# Fitting an antibody to an arginine-rich site on a spindle pole body component

Arginine poses a double problem for a binder: its charged tip needs water or polar partners, while its hydrocarbon stem offers a surface to pack against. This site on a Penicillium spindle pole body component spreads several arginines across helix and loop, mixed with aspartates and hydrophobic residues.

Target sequence: MHLLEQFISLRYELIDSLTAWVNNSYFIPPEAMAIVLDKASQDISLYEDLGNGRFYYNCDQIKHILSFASHELRKKQRLTRDILRIMDNLVVRLRQLQIN

Starting antibody Fv: VH: EVQLQESGPSLVKPSQTLSLTCSVTGDSNTRSDRSWIRKFPGNKLEYMGYIFDEEDIYYHPSLKSRISITRDTSKNQHYLQLSSVTTEDTATYYCANNDLEYWGEGTLVTVSA VL: DIVLTQSPATLSVTPGDSVSLSCRASQSVDDYLHWYQQKSHESPRLLIKYTNIRMSGIPSRFSGSGSGTDFTLSINSVETEDFGMYFCQQDKSDLVTFGGGTKLEIK

All structures and changes in binding here are computed, not measured. Numbering runs sequentially along each chain. Binder residues always carry VH or VL, and unprefixed residues belong to the target. Each candidate is made from, and compared with, the best design so far.

## 1. VH p.Asn98Met

VH p.Asn98Met brings a predicted loss in affinity. In CDR-H3, VH Asn98 only grazes Asp88. The methionine variant cannot be placed reliably on the target, so contacts do not explain the loss. Asparagine stays.

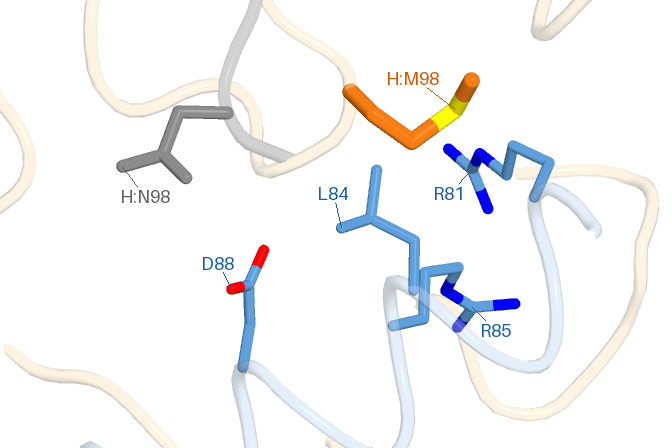
VH p.Asn98Met overlaid on the earlier pose, with the old side chain gray, the new one orange, and target Arg81, Leu84, Arg85 and Asp88 blue. These views use one predicted model apiece and draw its polar contacts as dashes; the text goes by what most predictions agree on, which may be fewer bonds.

## 2. VH p.Glu55Leu and VL p.Asp94Glu

Modelled with the target, the candidate carrying VH p.Glu55Leu and VL p.Asp94Glu is seemingly a stronger binder. In CDR-H2, VH Glu55 hardly reaches Arg78, whereas the leucine hydrogen-bonds to it through its own backbone. In CDR-L3, VL Glu94 still holds a negative charge near Asp82.

Elsewhere, VH Asp33 settles against Arg81, VL Tyr32 meets Arg85, and VL Lys49 takes over from VH Arg31 in the salt bridge to Asp88. Neither replacement can be credited alone, and both are carried forward.

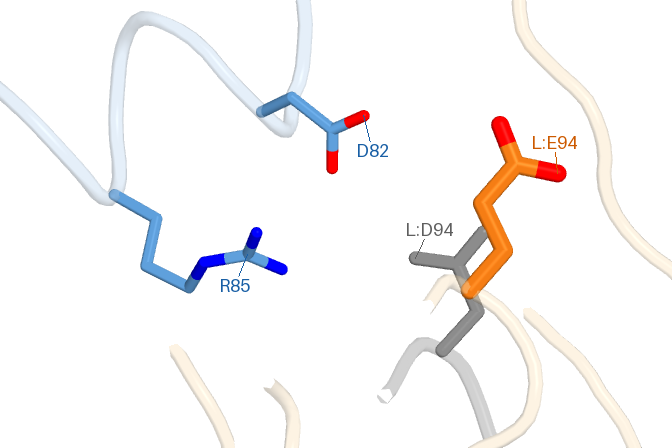
VL p.Asp94Glu beside target Asp82 and Arg85.

## 3. VH p.Asp56Glu

With VH p.Asp56Glu applied, binding is predicted to fall sharply. VH Asp56 in CDR-H2 hydrogen-bonds to the backbone of Arg81. Glutamate keeps the charge but adds a methylene, which may overshoot that partner, although there is no dependable pose to check. Aspartate is retained.

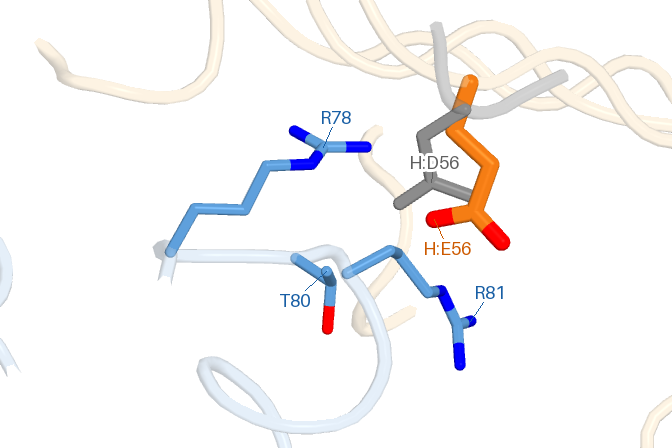
VH p.Asp56Glu overlaid on the earlier pose, with target Arg78, Thr80 and Arg81.

## 4. VH p.Asn29His and VH p.Asp53Tyr

The candidate combining VH p.Asn29His and VH p.Asp53Tyr is expected to bind far less avidly than the best design so far. VH Asn29 in CDR-H1 hydrogen-bonds to Asn23, and VH Asp53 in CDR-H2 forms a salt bridge with Arg78. Bulky rings could disrupt either contact, but the new pose is uncertain. Both replacements are dropped.

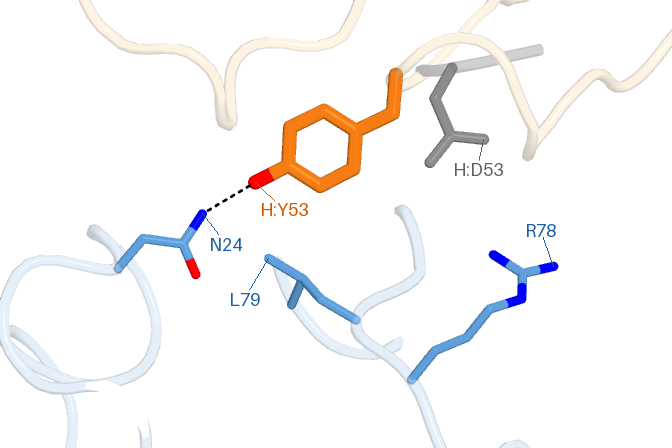
VH p.Asp53Tyr with target Asn24, Arg78 and Leu79.

## 5. VH p.Asp56Asn

VH p.Asp56Asn gives a large computed loss in affinity and is discarded. Asparagine is about the size of aspartate but neutral, so the bond to the Arg81 backbone may need a charged acceptor. Without a trustworthy pose, this remains an inference.

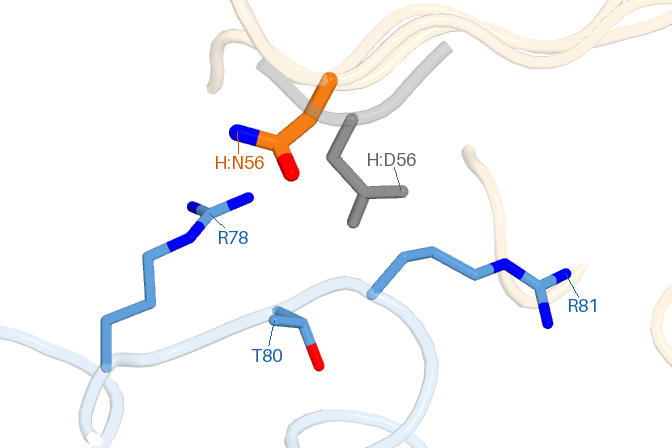
VH p.Asp56Asn superimposed on the earlier pose, near target Arg78, Thr80 and Arg81.

## 6. VH p.Asn29Asp and VL p.Tyr50Ser

As modelled, VH p.Asn29Asp with VL p.Tyr50Ser makes a much weaker binder. In CDR-L2, VL Tyr50 lies against Asp88 and Asn89 and hydrogen-bonds to Asp88 and the Arg85 backbone, while its own backbone bonds to Arg93. Serine is probably too small to substitute, but the VH contact with Asn23 may suffer too. No reliable pose emerges, and neither replacement is kept.

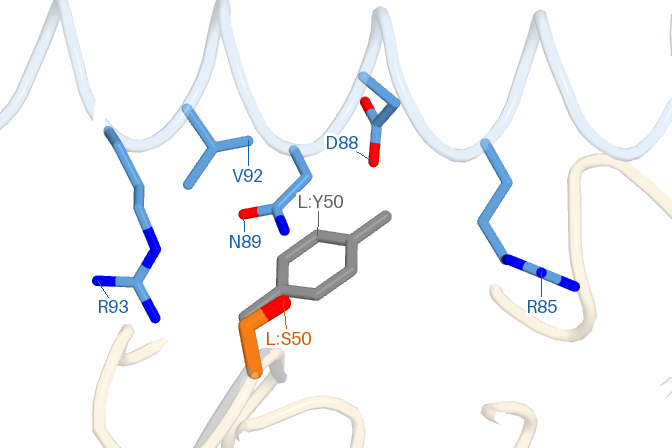
VL p.Tyr50Ser overlaid on the earlier pose, with target Arg85, Asp88, Asn89 and Arg93.

## 7. VL p.Tyr32Asn and VL p.Tyr50Phe

With VL p.Tyr32Asn and VL p.Tyr50Phe applied, predicted binding is roughly maintained. In CDR-L1, VL Asn32 only brushes Arg85, where tyrosine rested. VL Phe50 still packs against Asn89 but loses the tyrosine's hydrogen bonds, and the salt bridge from VL Lys49 to Asp88 disappears. The ring at VL position 50 may therefore matter more than its hydroxyl, unless the replacements offset each other. Neither is adopted.

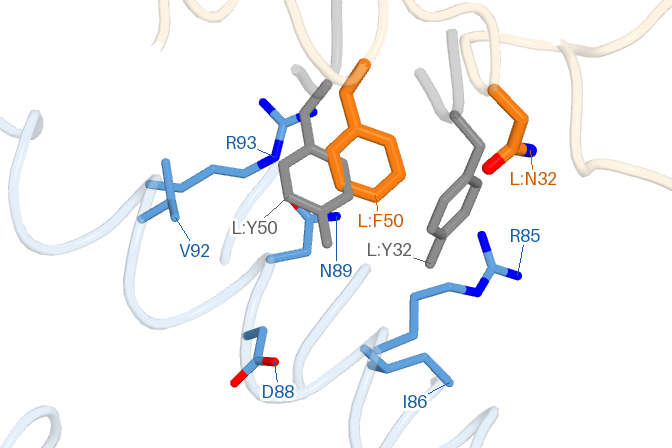
VL p.Tyr32Asn and VL p.Tyr50Phe with target Arg85, Ile86, Asp88 and Asn89.

## 8. VH p.Asp53Tyr

The candidate with VH p.Asp53Tyr alone is expected to bind less avidly. The salt bridge to Arg78 goes, and tyrosine finds no lasting contact in return, so aspartate stays. The loss is milder than in candidate 4, suggesting that VH p.Asn29His adds to the damage there.

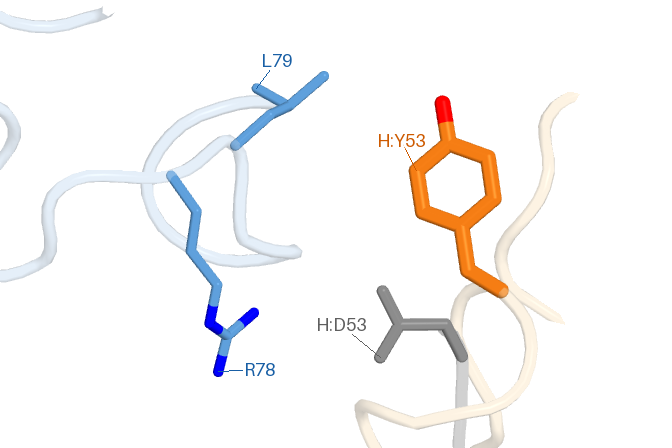
VH p.Asp53Tyr beside target Arg78 and Leu79.

## 9. VH p.Asp56Trp

For VH p.Asp56Trp, the prediction is a large loss in affinity. The bulky indole cannot mimic a carboxylate at the Arg81 backbone, and the complex has no convincing arrangement. Together with glutamate and asparagine, this suggests that both short reach and negative charge matter. Aspartate remains.

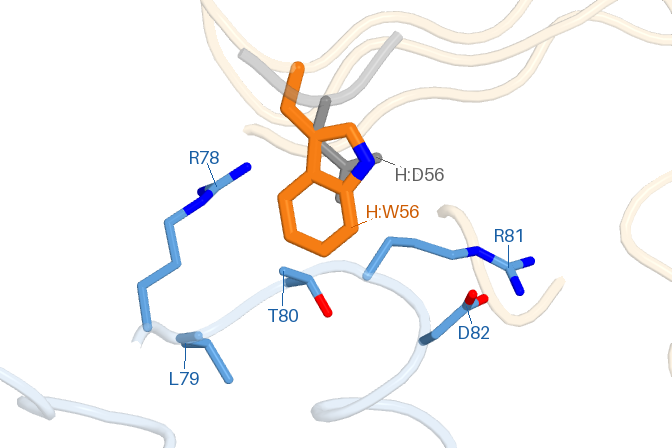
VH p.Asp56Trp laid over the earlier pose, with target Arg78 through Asp82.

## 10. VH p.Arg31Asn and VL p.Tyr50Lys

The candidate pairing VH p.Arg31Asn with VL p.Tyr50Lys is modelled as a far weaker binder. VH Arg31 in CDR-H1 only skims Val22, Leu79 and Leu84. Lysine removes the VL Tyr50 ring and could bring positive charge near Arg85 and Arg93. That is a plausible cause, but the pose is unresolved and neither replacement is isolated. Both are set aside.

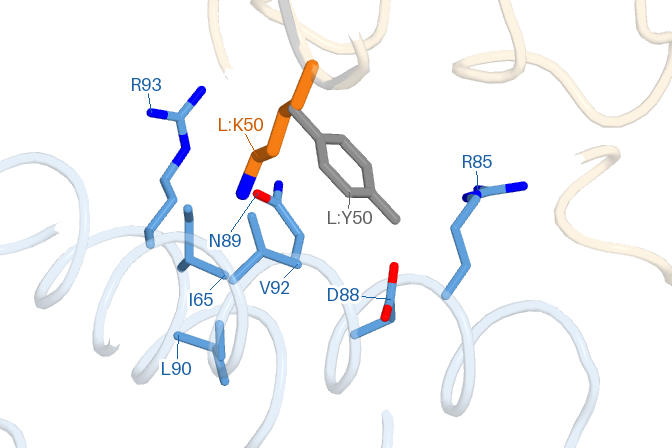
VL p.Tyr50Lys overlaid on the earlier pose, with target Arg85, Asp88, Asn89 and Arg93.

## 11. VH p.Asp99Gly

With VH p.Asp99Gly applied, predicted binding is enhanced. VH Asp99 in CDR-H3 forms a salt bridge with Arg81 and leans on Arg85, but also sits near the like-charged Asp88. Glycine keeps only a faint contact with Arg85.

Around it, Arg85 loses its packing with VL Tyr32 but gains a salt bridge to VH Asp33 and a hydrogen bond to VH Asn98, and VH Leu55 packs against Arg78. Relieved repulsion and room to rearrange may outweigh the lost bridge. Glycine is carried forward.

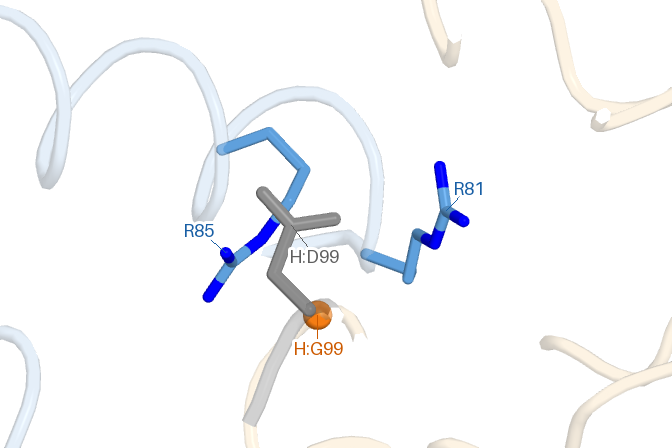
VH p.Asp99Gly with target Arg81 and Arg85.

## 12. VH p.Thr30Asn

The VH p.Thr30Asn candidate is expected to bind about as well as the best design so far. Neither residue at this CDR-H1 position holds a consistent target contact. A hydrogen bond from VL Asn52 to Arg93 disappears at no evident cost. Threonine stays.

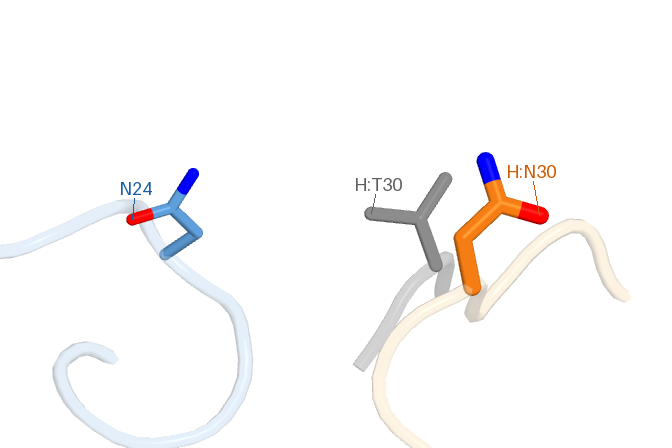
VH p.Thr30Asn near target Asn24.

## 13. VL p.Tyr32Phe

VL p.Tyr32Phe yields a computed gain in affinity. Tyrosine only brushes Phe68, Arg85, Ile86 and Asn89, whereas phenylalanine packs against Phe68, Ile86 and Asn89. VL Lys92 also comes to rest on Phe68. Without a hydroxyl to keep hydrated, the ring can probably settle further into this largely hydrophobic patch. The replacement is kept.

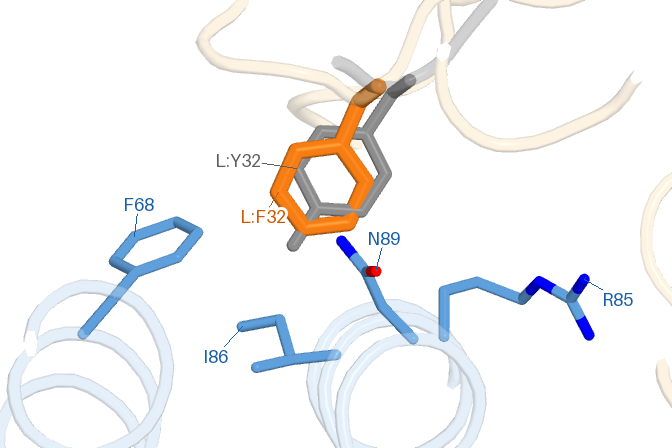
VL p.Tyr32Phe among target Phe68, Arg85, Ile86 and Asn89.

## 14. VL p.Tyr50His

Modelled in the complex, the VL p.Tyr50His variant seems a weaker binder. Histidine preserves the hydrogen bonds to Asp88 and Arg93 and the contact with Asn89, but loses the Arg85 backbone bond and the packing against Asp88. VL Ile53 also loses its packing with Arg93 and Gln96. Since phenylalanine is tolerated in candidate 7, the smaller, more polar ring is a likelier cause than the missing bond. Tyrosine is retained.

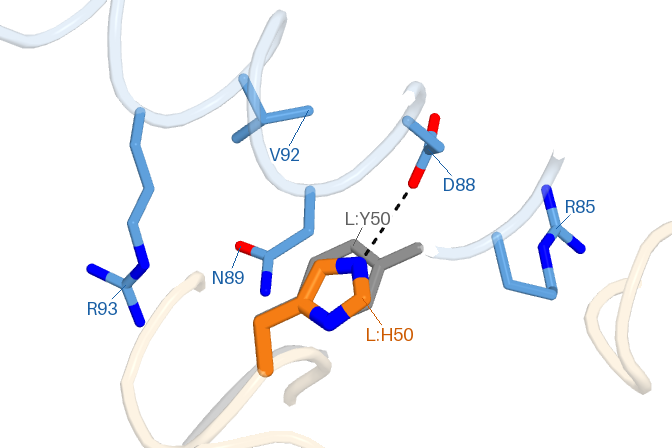
VL p.Tyr50His with target Arg85, Asp88, Asn89 and Arg93.

## 15. VH p.Asp33Glu and VL p.Asp31Lys

With VH p.Asp33Glu and VL p.Asp31Lys applied, predicted binding is greatly reduced. In CDR-H1, VH Glu33 keeps the packing against Arg81 and adds a salt bridge to it. In CDR-L1, VL Asp31 hydrogen-bonds to Asn89 and pairs with the charge of Arg93, while lysine merely grazes Tyr57, Gln61 and Arg93.

VH Arg31 gains packing with Leu79, but VH Leu55, VL Phe32 and VL Lys92 lose theirs with Arg78, Asn89 and Phe68, respectively. The charge reversal is the likelier cause, though it is not tested alone. Neither replacement is kept.

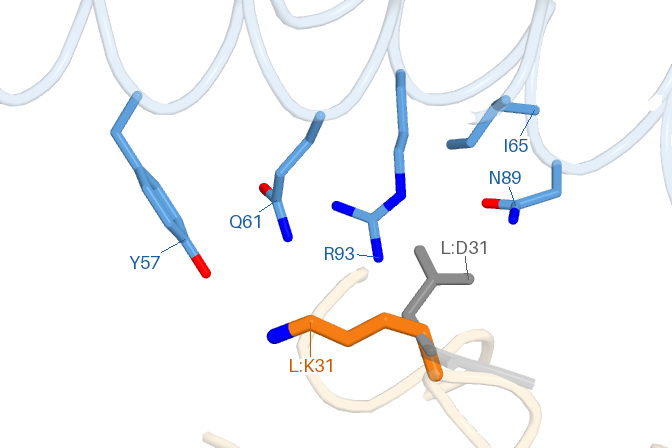
VL p.Asp31Lys with target Tyr57, Gln61, Asn89 and Arg93.

## 16. VH p.Phe52Lys

The VH p.Phe52Lys candidate is expected to bind less avidly. In CDR-H2, VH Phe52 covers Leu79, Thr80, Arg81 and Leu84. Lysine keeps most of that packing and hydrogen-bonds to the Leu79 backbone, while VH Asp56 gains contact with Thr80. However, the new positive charge lies near Arg78, and repulsion plus the missing ring probably outweighs these additions. Phenylalanine stays.

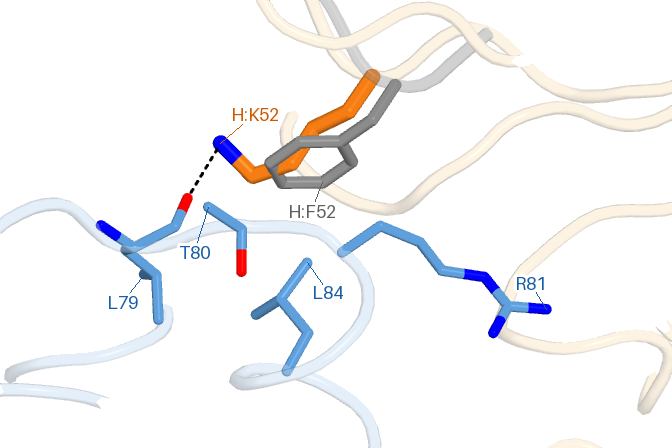
VH p.Phe52Lys with target Leu79, Thr80, Arg81 and Leu84.

## What this target wants from a binder

Candidate 13 is the overall best, with predicted binding far better than at the start. It carries VH p.Glu55Leu, VH p.Asp99Gly, VL p.Tyr32Phe and VL p.Asp94Glu.

Final sequence: VH: EVQLQESGPSLVKPSQTLSLTCSVTGDSNTRSDRSWIRKFPGNKLEYMGYIFDELDIYYHPSLKSRISITRDTSKNQHYLQLSSVTTEDTATYYCANNGLEYWGEGTLVTVSA VL: DIVLTQSPATLSVTPGDSVSLSCRASQSVDDFLHWYQQKSHESPRLLIKYTNIRMSGIPSRFSGSGSGTDFTLSINSVETEDFGMYFCQQDKSELVTFGGGTKLEIK

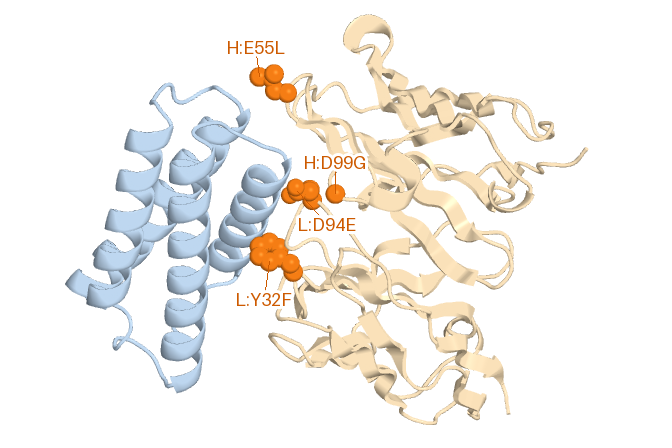
The final complex, with the target pale blue, the binder pale orange, and side chains that differ from the start as orange spheres.

The predictions favor precisely placed acids: VH Asp53 at Arg78, VH Asp56 at the Arg81 backbone and, on less direct evidence, VL Asp31 at Asn89 and Arg93. At VH position 99, near Asp88, they prefer glycine to aspartate, even at the price of a salt bridge.

They also favor aromatic rings: VH Phe52 across Leu79 to Arg81 and Leu84, VL Phe32 against Phe68 and Ile86, and tyrosine, or possibly phenylalanine, at VL position 50 beside Asn89. VH Leu55 and VL Glu94 are supported only as a pair.

They argue against positive charge facing the target's arginines, shrinking the ring at VL position 50, methionine at VH position 98, and even conservative replacements of VH Asp56.